Side-chain replacements in a minibinder against a MIP18 family-like domain

The target was a MIP18 family-like domain-containing protein.

Target sequence: MGRKHVALQRRVARVLAGWNDPHDTKPYPQLDIVQQVDIAEDGEVNLTVKPARPHCPCCLLDLDALRKRLLEVKGVSFVQINVVDIPAAPRWTRAVNR

Starting minibinder: SGKREALRAFDEWLRLVRRMIRVARRLGFRGFESALRFLYRLLRRTKRKVERMNDREADRARRDMRHFIEMLFEVAEDDTEEVLSTIFN

All structures and binding effects described here were computed, and experiments would be needed to confirm them.

The first mutant, H67Q, was inferior to the starting design by the score. His67, in the binder's third helix, had donated or accepted a hydrogen bond with target Asp64. Glutamine can also form hydrogen bonds, but the mutant could not be placed reliably on the target, suggesting that the geometry of the histidine ring mattered. The starting design remained the incumbent, the best design so far.

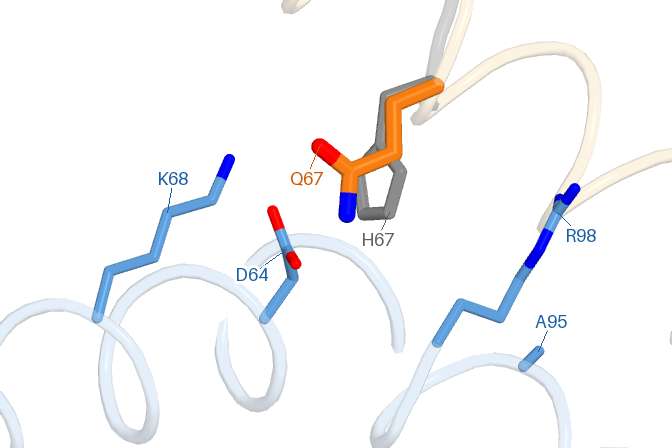
H67Q is shown with target Asp64, Lys68, Ala95 and Arg98, with the old side chain gray, the new one orange and target residues blue. These views use one predicted model apiece and draw its polar contacts as dashes; only those that persist from model to model count as bonds in the text.

Together, E70Y, V75Q and E77Q were predicted to be very harmful. Binder Glu70 and Glu77 had formed salt bridges with target Arg98 and Arg91, respectively, while binder Val75 lay against target Leu60, Arg91 and Trp92. No dependable binding mode emerged. Removing negative charges and putting an amide against a largely nonpolar patch could each have contributed.

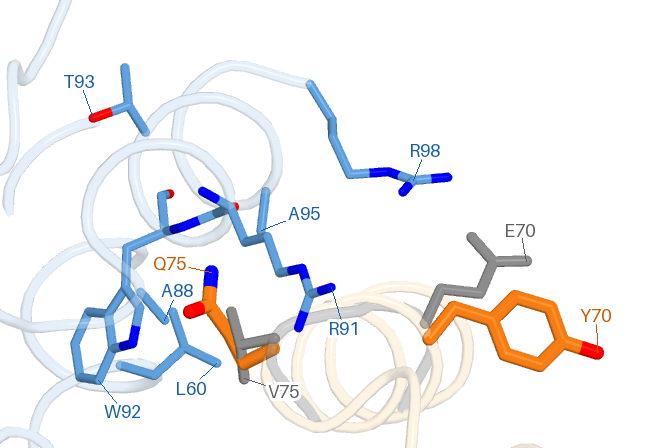
E70Y and V75Q are overlaid on the earlier pose with target Leu60, Arg91, Trp92 and Arg98.

The mutant combining G2S, R60A and F68R was far inferior by the score. Of the replaced binder residues, only Phe68 in the third helix had made steady contact, resting on target Leu61. Exchanging its hydrophobic ring for a charged group was the likeliest cause, although the mutant's placement was uncertain and the other replacements could have affected the fold.

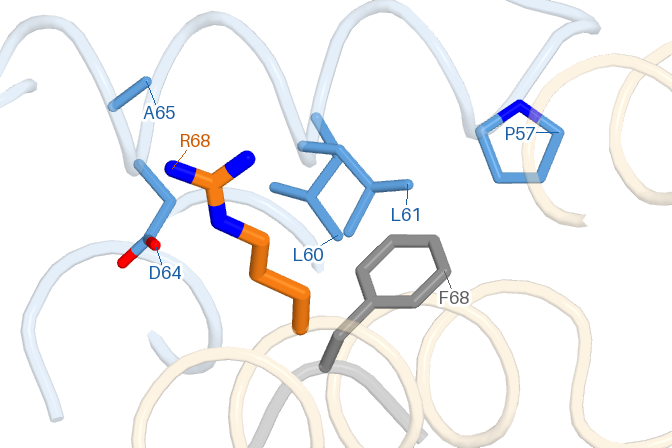
F68R is shown with target Pro57, Leu60, Leu61, Asp64 and Ala65.

Pairing V75M with E77M was also predicted to be strongly harmful, and left the complex poorly defined. Methionine could not reproduce the salt bridge from binder Glu77 to target Arg91. At binder position 75, its long, flexible chain may have fitted target Leu60 and Trp92 less well than compact valine had.

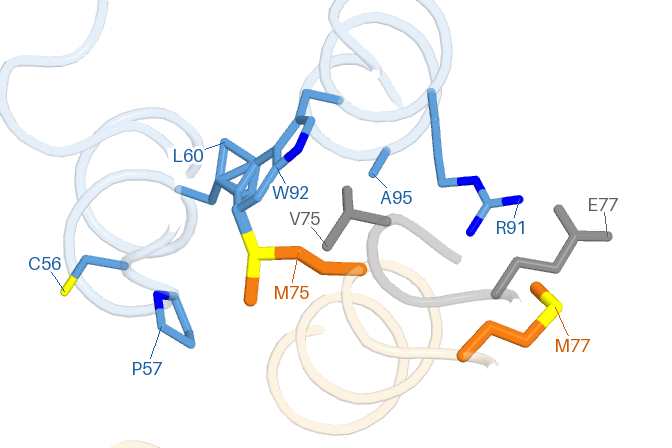
V75M and E77M appear with target Pro57, Leu60, Arg91 and Trp92.

The single replacement G31H was predicted to be helpful. Gly31, in the binder's second helix, had no side chain and no lasting contact, whereas the new histidine leaned against His55 in a target loop. It probably helped by extending the interface without sacrificing an existing interaction. This mutant became the incumbent.

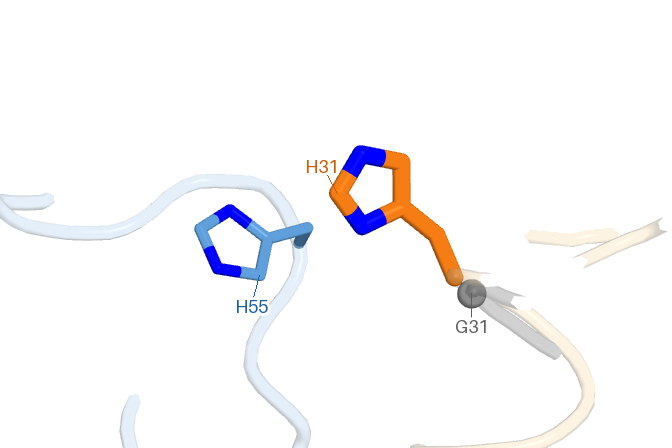
G31H is shown with target His55.

By the score, H31E, M71E and L72M made a far inferior combination. Binder His31 had met target His55, binder Met71 had covered target Leu60, Asp64 and Ala95, and binder Leu72 had touched target Pro57. The mutant had no trustworthy pose. A new carboxylate beside target Asp64 may have been repelled, but that effect could not be separated from the other changes.

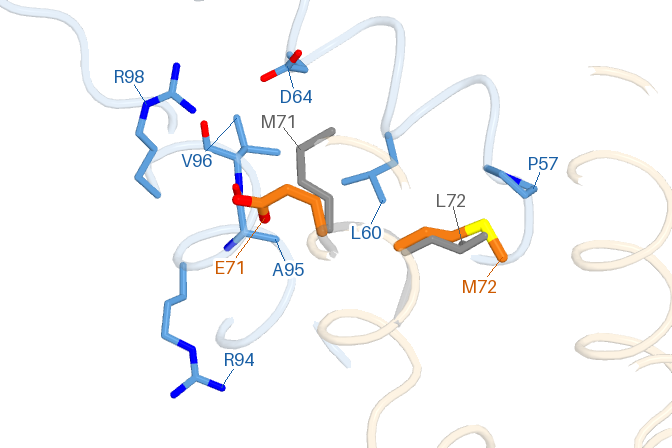
M71E and L72M are overlaid on the earlier pose with target Pro57, Leu60, Asp64 and Ala95.

A76F with E77W was superior by the score. In a binder loop, Phe76 grazed target His55, where alanine had made no steady contact. Binder Trp77, in the fourth helix, lay against target Arg91, a plausible pairing because aromatic rings associate well with arginine. That arginine lost its salt bridges to binder positions 77 and 78 and paired with binder Glu74 instead. Both replacements were carried forward, their separate contributions unknown.

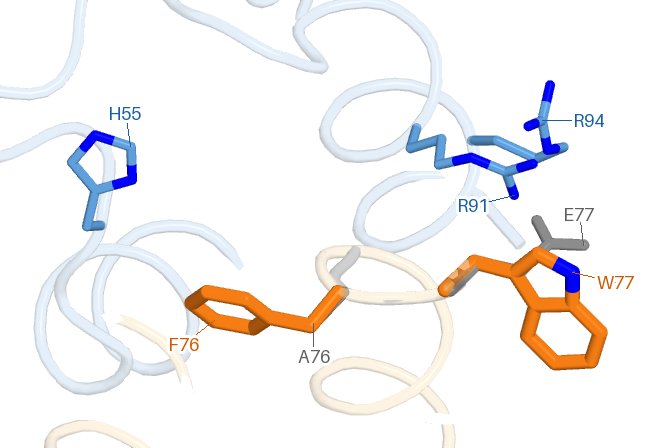
E77W and A76F appear with target His55, Arg91 and Arg94.

F76V and W77E were together predicted to be very harmful. Binder Val76 lost the light touch on target His55, and the restored Glu77 only brushed target Arg91, which also lost its salt bridge to binder Glu74. A new contact between binder Leu72 and target Leu60 apparently did not compensate. Restoring a residue had failed to restore its former interactions.

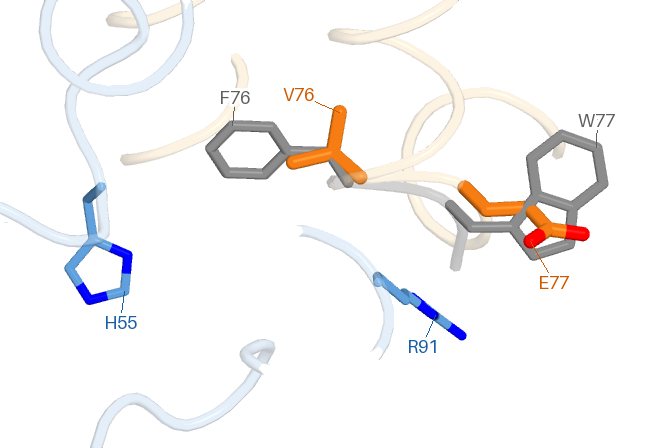
W77E and F76V are shown with target His55 and Arg91.

The mutant carrying A35I, F38L and V75I was much inferior to the incumbent by the score. In the binder's second helix, Ala35 and Phe38 had rested on target Pro57, with the ring also reaching target Cys58, while binder Val75 had fitted against target Leu60 and Trp92. Every replacement remained hydrophobic, yet no convincing pose resulted, suggesting that size and shape mattered at one or more of these sites.

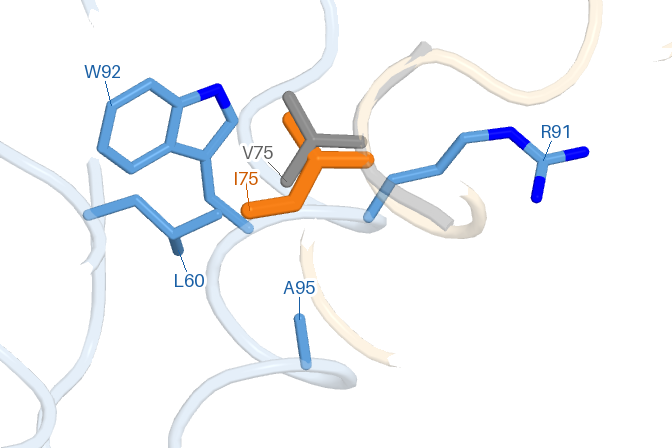
V75I is overlaid on the earlier pose with target Leu60, Arg91, Trp92 and Ala95.

The combination of E74I, W77E and D79E was predicted to be helpful. Binder position 74 gave up salt bridges to target Arg91 and Arg94, and its isoleucine settled against target Arg94, Ala95 and Arg98. Arginine has a hydrocarbon stem that can accept such packing. Binder Glu77 took over the salt bridges, while Glu79 just reached target Arg91, where aspartate had made no steady contact.

Elsewhere in the binder, Asp78 regained its salt bridge to target Arg91, the Val75 backbone hydrogen-bonded to the same arginine, and Glu70 added packing against target Arg98. W77E had now appeared in both an inferior and a superior mutant, so its value probably depended on its neighbors. All three replacements entered the incumbent.

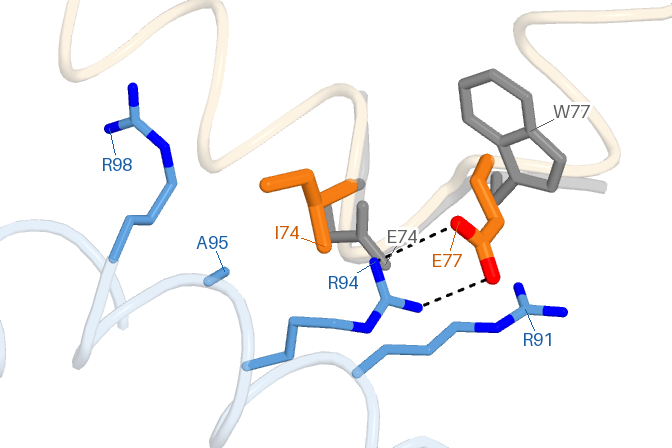
E74I and W77E appear with target Arg91, Arg94, Ala95 and Arg98.

D78E was predicted to be harmless, with no clear gain. The longer side chain in the binder's fourth helix kept the salt bridge to target Arg91 and added some packing against it. Charge seemed to matter more than length here, and the incumbent retained Asp78.

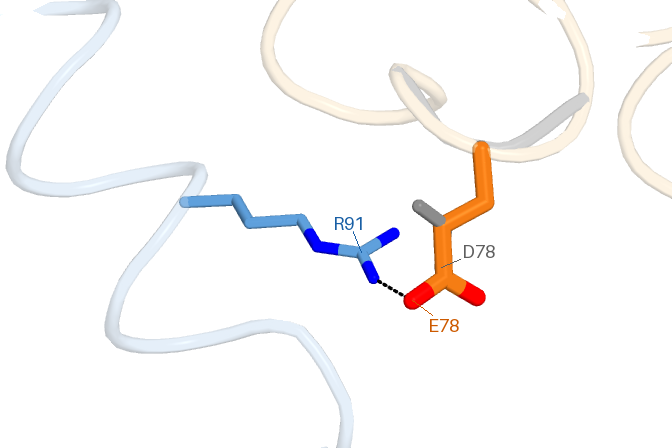
D78E is shown with target Arg91.

A35S, L72M and I74Q gave a mutant that was far inferior by the score. Binder Ser35 and Met72 still contacted target Pro57, but binder Gln74 kept only target Ala95, losing Arg94 and Arg98. Binder Glu77, although unchanged, lost its salt bridges to target Arg91 and Arg94. These losses pointed toward position 74 without clearing the other replacements.

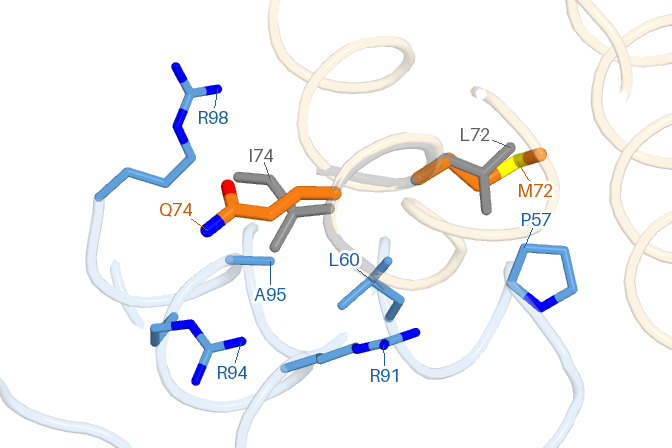
I74Q and L72M appear with target Pro57, Arg91, Arg94, Ala95 and Arg98.

On its own, M71Y was predicted to be severely harmful. Met71, in the binder's third helix, had lain against target Asp64 and Ala95, and with tyrosine there the binder found no well-defined position. A rigid, bulky ring probably could not occupy the space that suited a flexible methionine.

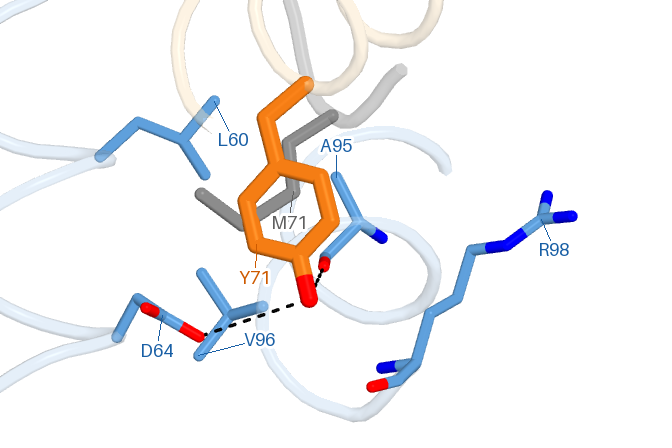
M71Y is shown with target Leu60, Asp64, Ala95, Val96 and Arg98.

The pair I74V and E77K was greatly inferior by the score. The shorter binder Val74 reached only target Ala95, and binder Lys77 merely skimmed target Arg91, with the salt bridges gone. Binder Glu70 also lost its packing on target Arg98, and binder Val75 its backbone hydrogen bond. Reduced nonpolar contact and a positive charge among arginines were both plausible causes.

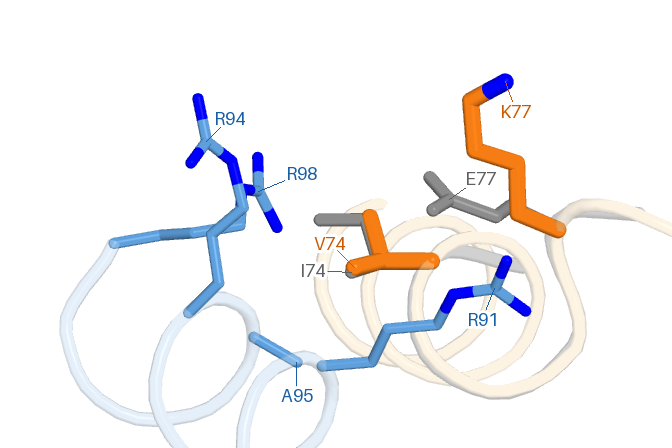
I74V and E77K appear with target Arg91, Arg94, Ala95 and Arg98.

F76L was predicted to be harmful. Phe76 in the binder loop had made only glancing contact with target His55 and Arg91, and leucine maintained neither. The comparison favored the aromatic ring, although such faint contacts did not fully explain why.

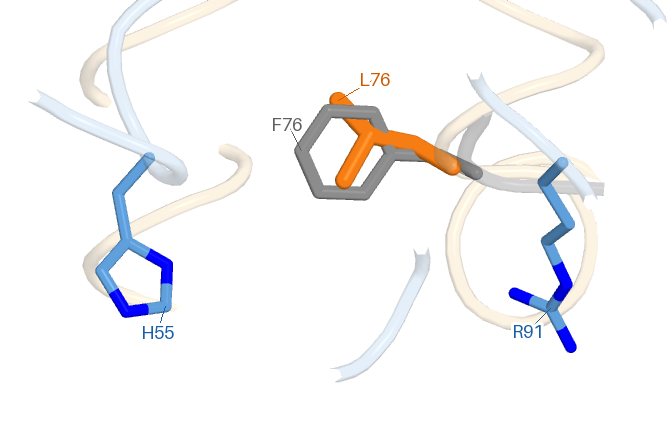
F76L is shown with target His55 and Arg91.

Combining F68Y with V75A produced a far inferior mutant by the score. Binder Tyr68 still rested on target Leu61, which binder Phe38 and Met71 now also reached. Binder Ala75, however, only grazed target Leu60, Ala88, Arg91 and Trp92, and both its backbone hydrogen bond and the binder Glu77 salt bridge to target Arg91 disappeared. Underfilling the valine site seemed the likelier cause, though the tyrosine was not tested alone.

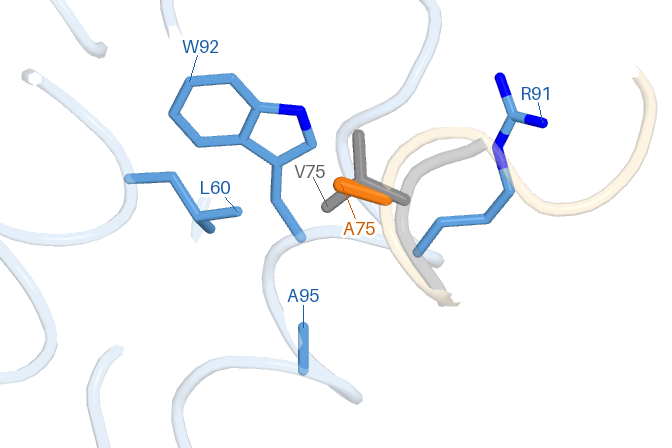
V75A appears with target Leu60, Arg91, Trp92 and Ala95.

The best design overall was the tenth mutant, which differed from the start by G31H, E74I, A76F and D79E. It was far superior to the start by the score, and its interface was predicted with confidence.

Final minibinder: SGKREALRAFDEWLRLVRRMIRVARRLGFRHFESALRFLYRLLRRTKRKVERMNDREADRARRDMRHFIEMLFIVFEDETEEVLSTIFN

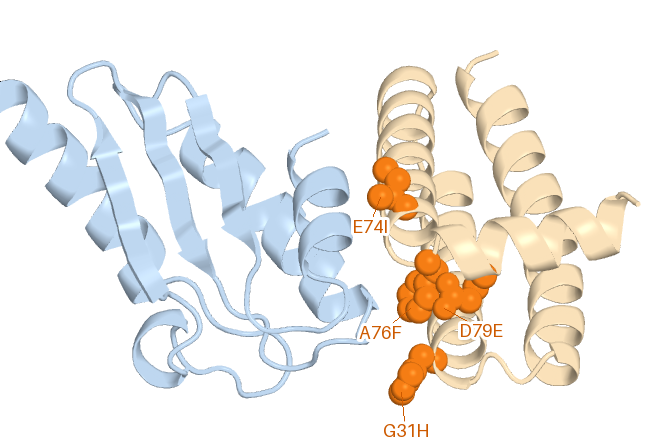
The final complex is shown with the target pale blue, the binder pale orange and side chains that differ from the start as orange spheres.

The predictions favored a closely fitted nonpolar center: binder Ala35, Phe38 and Leu72 around target Pro57, binder Phe68 on target Leu61, a flexible binder Met71 by target Asp64 and Ala95, and a compact binder Val75 against target Leu60 and Trp92. Around it, they favored histidines at binder positions 31 and 67, facing target His55 and Asp64, and an aromatic ring at binder position 76. Target Arg91, Arg94 and Arg98 were best served by acidic side chains at binder positions 70, 77 and 78, together with nonpolar packing from binder Ile74.

The predictions disfavored glutamine at binder position 67, tyrosine at 71 and leucine at 76, each tested alone. With less certainty, because the evidence came from combined replacements, they also argued against charges in the nonpolar center, a larger, smaller or polar substitute for binder Val75, and a positive charge facing the target's arginines.